Shaping a minibinder for an iron-sulfur cluster assembly accessory protein

A site built largely from beta strands poses a double chemical problem: exposed backbone groups need hydrogen-bond partners, while the side chains between them, some oily and some charged, need neighbors of matching shape and polarity. Here the site belongs to an iron-sulfur cluster assembly accessory protein from Cytophagales.

Target sequence: MFENLHPVTISARAAEEIQKTMKTKNIPAGYGLRVGVKGGGCGGVSLLIGFDKPKNSDLIYTISDIPVLVDKKHTLYVMGKEVDYYEGEDANGFVFVEPINQIPKEPV

Starting binder, 72 residues: GRMVVEIELPNGEIVDVVVESDAESFEEFYDEVERIKDEFAKKNGNVSYWAALYDDDDERVFRALRIRERKR

Predicted starting complex, target first:
Amino acid sequence: MFENLHPVTISARAAEEIQKTMKTKNIPAGYGLRVGVKGGGCGGVSLLIGFDKPKNSDLIYTISDIPVLVDKKHTLYVMGKEVDYYEGEDANGFVFVEPINQIPKEPV
Amino acid sequence: GRMVVEIELPNGEIVDVVVESDAESFEEFYDEVERIKDEFAKKNGNVSYWAALYDDDDERVFRALRIRERKR
């Protein structure tokens, strides 16, 4: 019933860029994509993304052959976000978006 | 520990920043990297970066975080 709890999803475009990055930066086996938060004081929280080793407190699941790590204490903050990759004429990079069928209109 | 931040400028140039870091969590590491990145972004526009933190004892690697870059 709840074997597919995925607080965070990854778009196909972002998955391509993540897989490319894991190869070009030689991310060691056993590492995964960490999606989490920092801050939480007076200024609120900010979302973060990077590569890290799993911790005992992590939810771990796989999307597009990418191990995803979400610390259980962060799940509420990241629930329903999708990792996407923005490619514009002025910049490109990873962004968090709200899929249309999950949570409406929350900017990154 | 030794922290290496590799910053790619909008013109494609790569700059390496090597500093000592006391970070013991991913969040502390990320904050330090973002502060270094912001210094370059003020001067150069948006930049992308790759960063790693190595422990003194065992070359433990906290590796590459958010990649955000500006094209054109």
């Amino acid at each position: 019933m709840f074997e597919n709890l995925h607080p965070v999803t990854i778009s196909a475009r972002a998955a391509e860029e993540i897989q490319k990055t894991m190869k070009t930066k030689n991310i060691p086996a056993g590492y995964g994509l960490r999606v989490g938060v920092k801050g939480g004081g007076c200024g609120g929280v900010s979302l973060l993304i990077g590569f890290d080793k799993p911790k005992n407190s992590d939810l771990i699941y796989t999307i597009s052959d990418i191990p995803v790590l979400v610390d259980k204490k962060h799940t509420l903050y990241v629930m329903g976000k999708e990792v996407d990759y923005y490619e514009g004429e002025d910049a490109n990079g990873f962004v968090f978006v709200e899929p249309i069928n999950q949570i409406p209109k929350e900017p990154v | 520990g030794r922290m290496v931040v590799e910053i790619e400028l909008p013109n494609g140039e790569i700059v390496d920043v090597v500093v000592e870091s006391d970070a013991e969590s991913f969040e502390e590491f990320y904050d330090e990297v973002e502060r270094i990145k912001d210094e370059f972004a003020k001067k150069n526009g948006n930049v992308s970066y790759w960063a790693a933190l190595y422990d003194d004892d065992d070359e433990r690697v906290f590796r590459a975080l958010r990649i955000r870059e500006r094209k054109r």

At the outset, binder Ala64, in the fourth strand, makes a backbone hydrogen bond with target Phe51. Binder Phe26 and Tyr30, on the first helix, rest against target Leu48, and binder Glu6 and Asp31 form salt bridges with target Lys25 and Lys38, respectively. Every structure and verdict here comes from computation, with no affinity measured. Mutations always refer to the binder.

If E8Q were made, would predicted binding suffer? No, it would hold about steady. Binder Glu8, in the first strand, has no lasting contact, and glutamine only grazes target Asn92, so this charge seems to matter little. The starting design remains the running best.

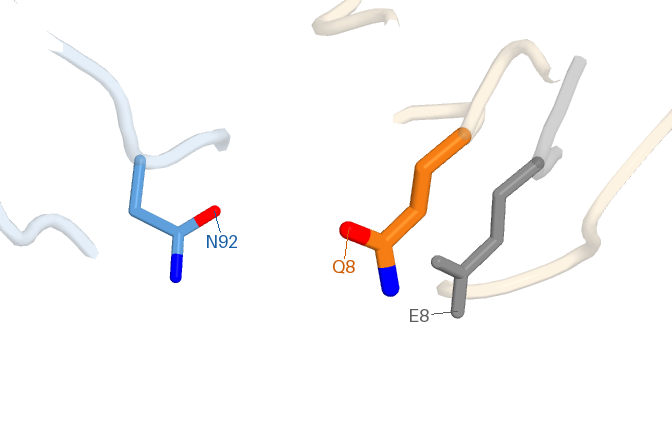
E8Q beside target Asn92, with the old side chain gray, the new one orange and target residues blue. Throughout, dashed lines are the polar contacts of just the one model drawn; the text follows the consensus of the predictions, so the two can differ.

Is a colleague right to expect Y30W+A64Y to bind more poorly than the running best? Yes, the prediction agrees, and the pair is dropped. Binder Tyr30 lies against target Lys38 and Leu48, and binder Ala64 pairs with target Phe51, but the variant cannot be placed reliably. Added bulk may crowd the interface, though neither mutation can be singled out.

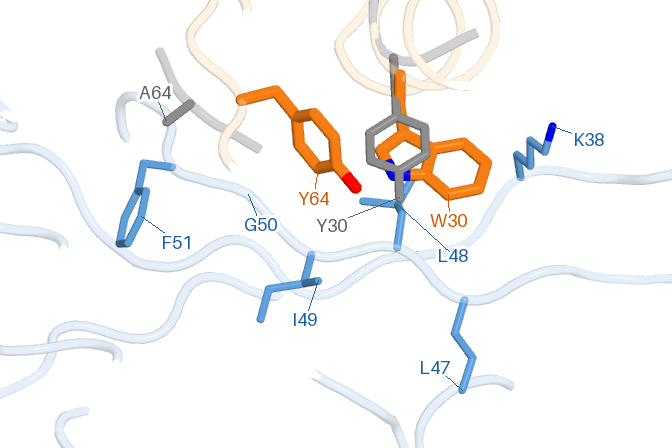
Y30W+A64Y with target Lys38, Leu48 and Phe51.

Would L65R be expected to outcompete the running best? No, it is predicted to lose, so leucine stays. Binder Leu65 sits against target Gly50, whereas the arginine variant has no dependable binding position. A charge is plausibly unwelcome at this point on the fourth strand.

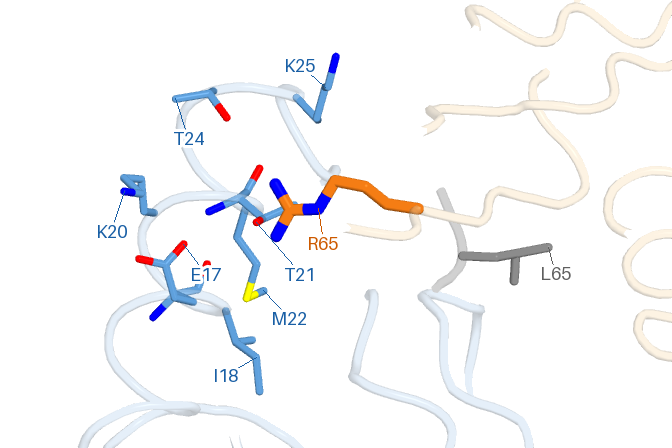
L65R laid onto the earlier design's pose, near target Thr21, Met22 and Lys25.

Can R68K+E69L be ordered without expecting a loss of binding? Yes, predicted binding is comparable, though the pair is not adopted. In the binder's tail, Arg68 skims target Asn92, Gly93 and Phe94, and lysine skims only the first. Binder Leu69 reaches target Pro107, where glutamate has no steady partner. The backbone bond to target Phe51 also shifts from binder Ala64 to Arg63, with no evident net benefit.

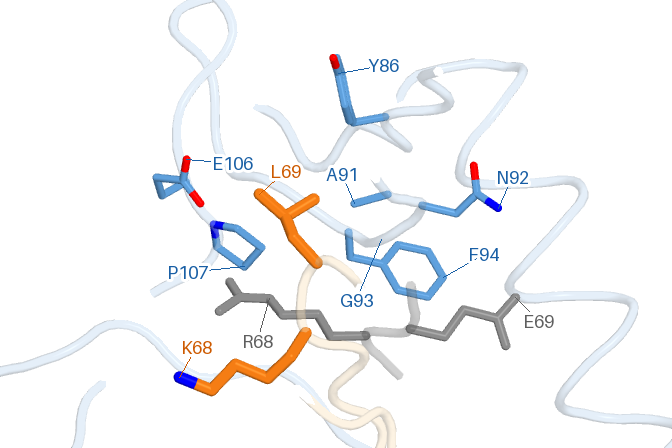
R68K+E69L with target Asn92, Phe94 and Pro107.

If L65M were made, would modelled binding suffer? No, it would stay much the same. Methionine trades leucine's contact with target Gly50 for target Phe51 and Phe94. Binder Arg63 again takes over the backbone bond from Ala64, and binder Phe62 meets target Asp52. A flexible nonpolar chain appears acceptable, but the running best is unchanged.

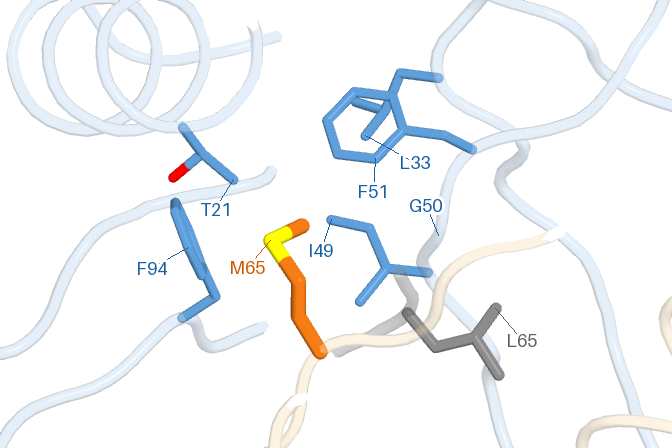
L65M with target Gly50, Phe51 and Phe94.

Is it true that D22S+R63Y is predicted to bind more poorly than the running best? No, it is predicted to bind more strongly, and both mutations are carried forward. Binder Arg63 only brushes target Tyr31 and Phe51, whereas tyrosine nestles among these rings and target Ile27 and Pro28. Backbone bonds now join binder Tyr63 and Leu65 to target Phe51 and Ile49, replacing the one from binder Ala64. An aromatic ring plausibly suits this nonpolar cluster, and binder position 22 has no steady contact either way, but neither mutation is tested alone.

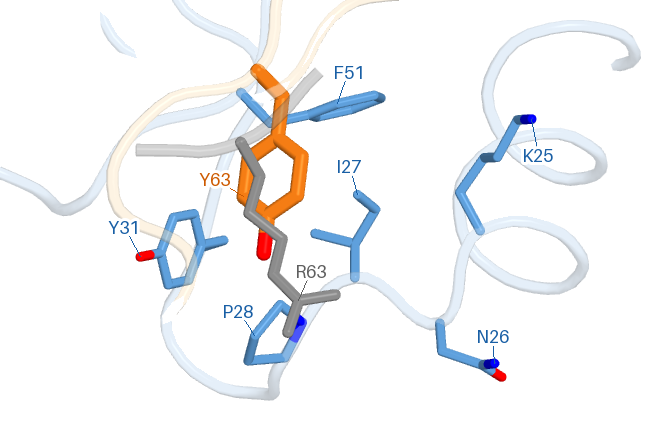
R63Y with target Ile27, Pro28, Tyr31 and Phe51.

Would L65Y+I67M beat the running best in a modelled competition? No, it would plausibly lose, and it is set aside. Binder Leu65 touches target Ile49, Gly50, Phe51 and Phe94; tyrosine keeps only the last and gives up its backbone bond. Binder Ile67 lies against target Leu47, Leu48, Ile49 and Phe96, while methionine merely grazes target Phe94. Binder Arg66 also loses its backbone bond to that residue, suggesting that the pair loosens the strand and tail together.

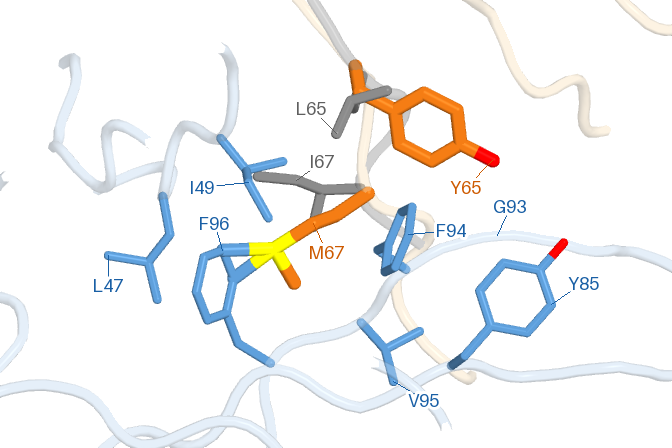
L65Y+I67M with target Leu47, Ile49, Phe94 and Phe96.

Can F62A be ordered without worry over predicted binding? Yes, it should hold steady. Binder Phe62 leans on target Asp52, and alanine makes only glancing contact with target Phe51. A ring beside a carboxylate apparently contributes little. With no clear gain, the running best keeps phenylalanine.

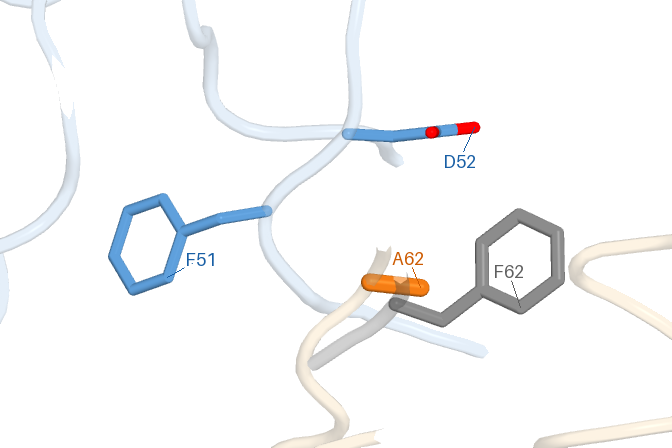
F62A with target Phe51 and Asp52.

If E27Q+L65K were made, would computed binding suffer? Yes, severely, and the pair is rejected. Binder Glu27 touches target Lys38, and binder Leu65 sits among target Ile49, Phe51 and Phe94; the variant yields no trustworthy arrangement. A charge in that oily patch is a likely cause, echoing L65R, though removing an acid near the target lysine may add to the cost.

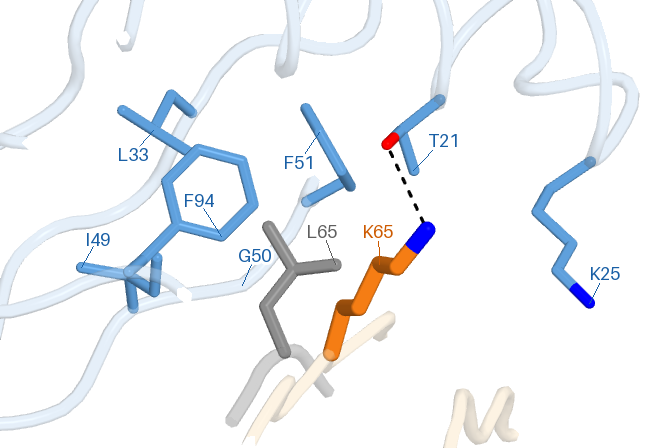
L65K with target Ile49, Phe51 and Phe94.

Is a colleague right to predict weaker binding for D31M+I67T? No, computed binding is comparable, and the running best stands. Binder Met31 forfeits the salt bridge to target Lys38. Binder Thr67 leaves target Leu47 and Leu48 but touches target Ile49, Phe94 and Phe96. The salt bridge seems dispensable, and threonine's branched shape may partly stand in for isoleucine.

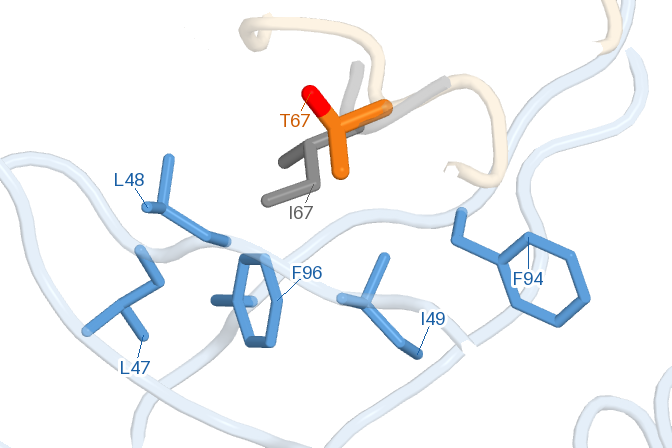
I67T with target Leu47, Ile49, Phe94 and Phe96.

Would N46P be predicted to outcompete the running best? Plausibly not; they look evenly matched, so asparagine stays. Binder Asn46, in a loop, hydrogen-bonds to target Asp90, while proline just brushes target Ala91. That bond does not appear essential.

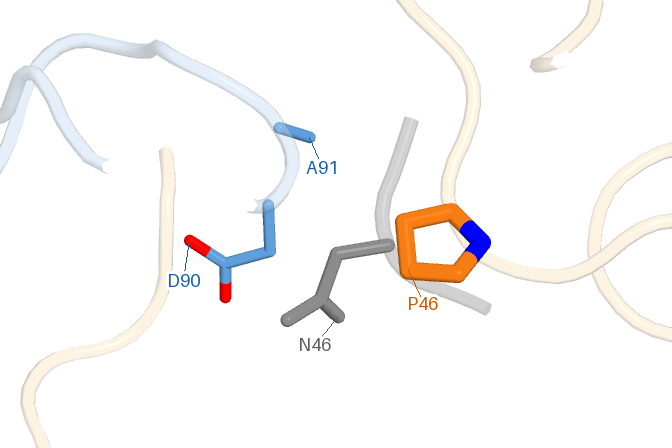
N46P with target Asp90 and Ala91.

Can W50F be ordered without expecting to lose binding? Yes, predicted binding improves, making this the running best. In the binder's third strand, Trp50 touches target Thr21, Lys25, Ile27 and Phe51, and phenylalanine keeps only the first two. Elsewhere, binder Asn46 settles against target Asp90 and Ala91, and binder Arg68 against target Asn92. The local contacts alone do not explain the gain; perhaps the smaller ring lets the binder seat more comfortably.

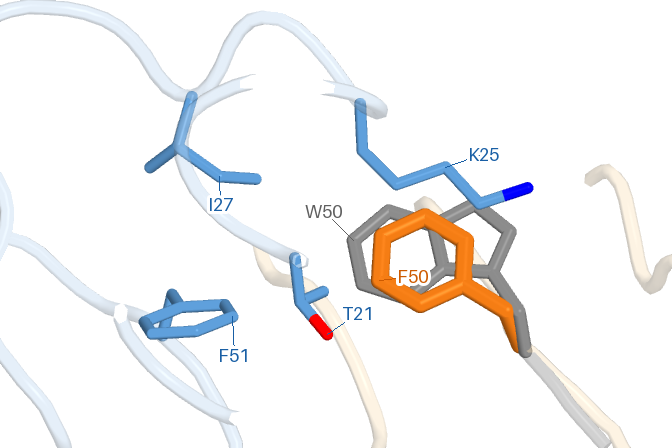
W50F with target Thr21, Lys25, Ile27 and Phe51.

If Y30L+R66L were made, would predicted binding suffer? Yes, by a large margin, so neither is kept. Binder Leu30 retains tyrosine's contact with target Leu48 and adds target Lys38. Binder Leu66 touches target Phe94 but lacks arginine's backbone bond to it, and hydrogen bonds from binder Asn46 and Ser48 to target Asp90 and Asn92 vanish. Those losses may explain the drop, but this step cannot assign it to either mutation.

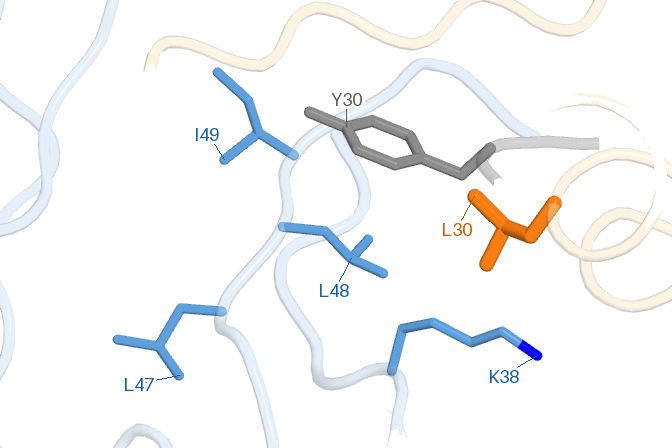
Y30L with target Lys38 and Leu48.

Is it true, as a colleague thinks, that E69D weakens modelled binding? No, it is about the same. Binder Glu69 scarcely reaches target Val95, and the shorter aspartate has no persistent contact, so there seems little to lose. The running best keeps glutamate.

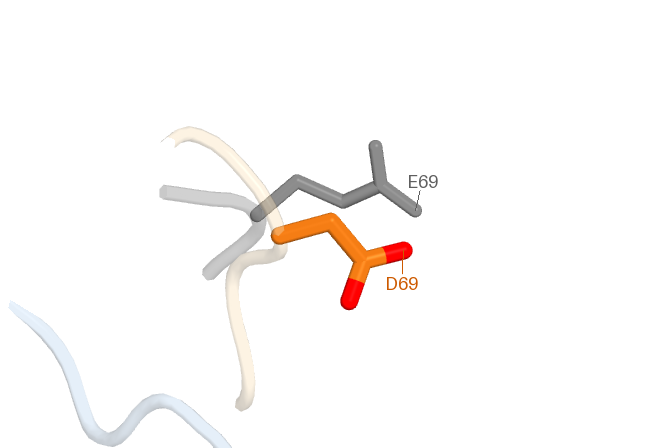
E69D, with no target residue close enough to be drawn.

Would F26N be expected to outcompete the running best? No, it is predicted to lose and is discarded. Binder Phe26 covers target Arg34, Leu48, Gly50 and Asp52, whereas asparagine only skims the two charged residues. A small polar group probably cannot replace the broad ring, even with a new hydrogen bond from binder Tyr30 to the backbone of target Ile49.

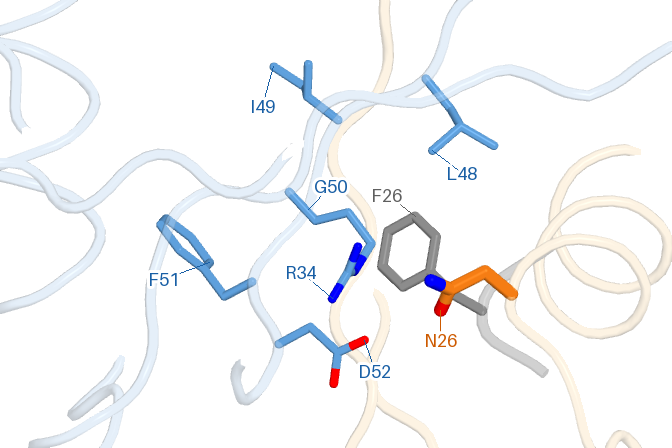
F26N with target Arg34, Leu48, Gly50 and Asp52.

Can F50V be ordered without worry over predicted binding? No, it likely drops, so phenylalanine stays. Binder Phe50 reaches target Thr21 and Lys25, but valine makes no steady contact, and binder Tyr63 shifts from target Pro28 toward Lys25. Taken with W50F, this suggests a preferred size, with tryptophan too bulky and valine too short.

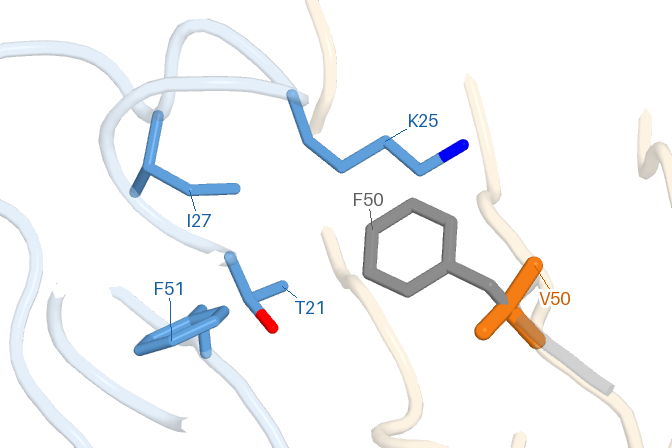
F50V with target Thr21 and Lys25.

If N46Y+R68K were made, would computed binding suffer? Yes, greatly, and the running best stands. Binder Asn46 hydrogen-bonds to target Asp90. Binder Arg68 by now forms a salt bridge with that same aspartate, lies along target Tyr86, and bonds to the backbone of target Ala91 and Phe94. The variant cannot be positioned with confidence. Lysine may fail to sustain this network, or tyrosine may crowd it. The earlier tolerance of R68K+E69L does not decide the matter, since the arginine is hardly engaged at that step.

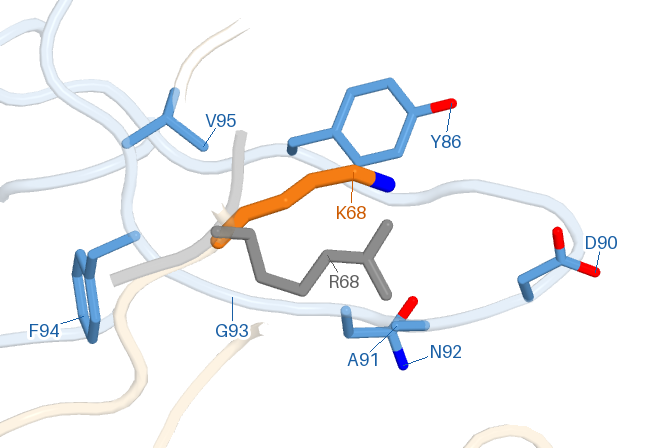
R68K with target Tyr86, Asp90, Ala91 and Phe94.

Is a colleague right to expect L65M, made on the present running best, to bind more poorly? No, it is predicted to bind more strongly and is carried forward. Methionine keeps leucine's backbone bond to target Ile49 and its contacts with target Phe51 and Phe94, while leaving target Gly50. Binder Ile67 gains target Phe94 and Val95, and binder Arg68 adds a backbone bond to target Phe96, although binder Asn46 lets go of target Asp90. Methionine's flexibility may help the tail settle. Since the same mutation is neutral in the starting design, its value seems to depend on its surroundings.

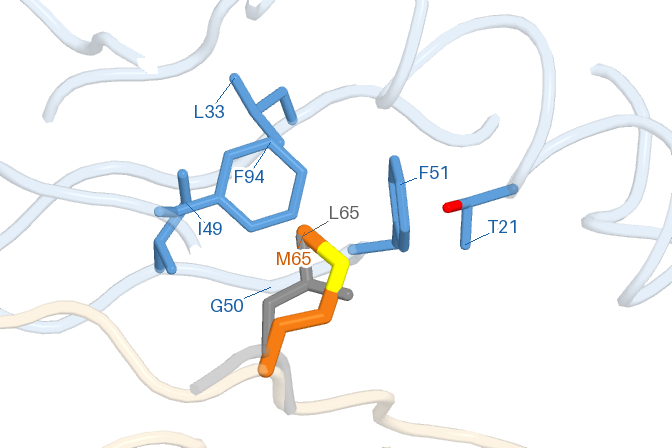
L65M with target Thr21, Ile49, Phe51 and Phe94.

Would S48D+R60P outcompete the running best in the predictions? Yes, plausibly it would, and both mutations are kept. Binder Arg60 hydrogen-bonds to the backbone of target Lys25 and Asn26; proline gives up those bonds, rests against target Pro28 and preserves the backbone's bond to target Tyr31. Binder Asp48 just reaches target Asn92, where serine has no steady contact. Proline may stiffen the loop leading into the fourth strand, but the two contributions cannot be separated.

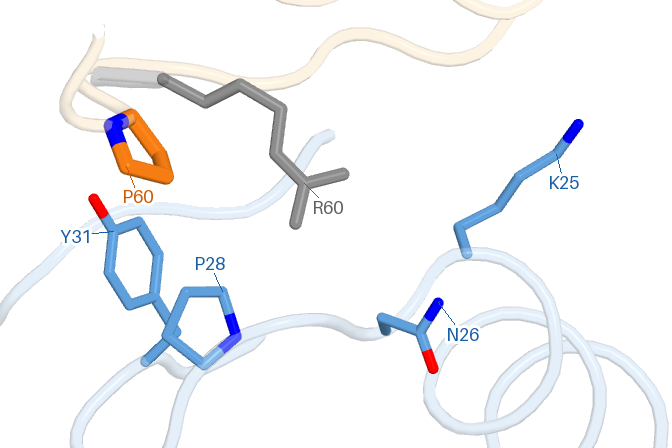
R60P with target Lys25, Asn26, Pro28 and Tyr31.

The best design overall carries D22S+S48D+W50F+R60P+R63Y+L65M. It is predicted to bind far better than the starting design, and its interface is modelled with confidence.

Final sequence: GRMVVEIELPNGEIVDVVVESSAESFEEFYDEVERIKDEFAKKNGNVDYFAALYDDDDEPVFYAMRIRERKR

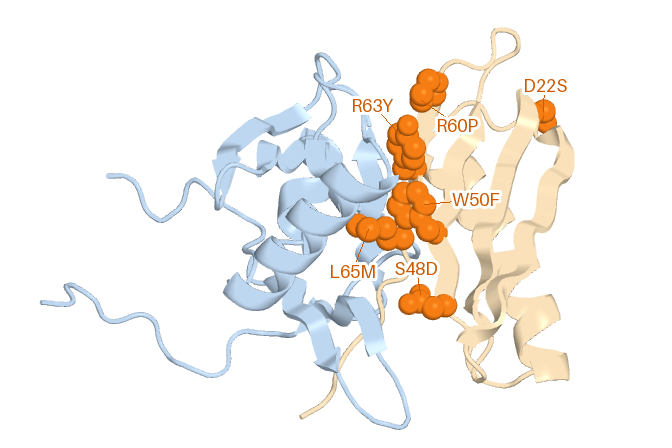
The whole final complex, with the target pale blue, the binder pale orange and side chains that differ from the start as orange spheres.

For this target, the predictions favor a binder whose fourth strand and tail pair with the backbone of target Ile49, Phe51, Phe94 and Phe96 while covering the nonpolar surface nearby. On the binder, that means tyrosine at 63, a flexible nonpolar chain such as methionine at 65, and probably a branched residue at 67. Phenylalanine is favored at binder position 26, over target Leu48 and Gly50, and at binder position 50, against target Thr21 and Lys25. Binder Pro60, Asp48, Tyr30, Arg66 and Arg68 are worth retaining, although their support, like that for positions 63 and 67, comes only from paired mutations.

The predictions disfavor a positive charge at binder position 65, small replacements for the rings at 26 and 50 and, less certainly, bulky rings at 64 or 65. They are more forgiving at binder positions 8, 31, 62 and 69, suggesting that well-fitted nonpolar side chains along a paired backbone matter more here than contacts at the rim.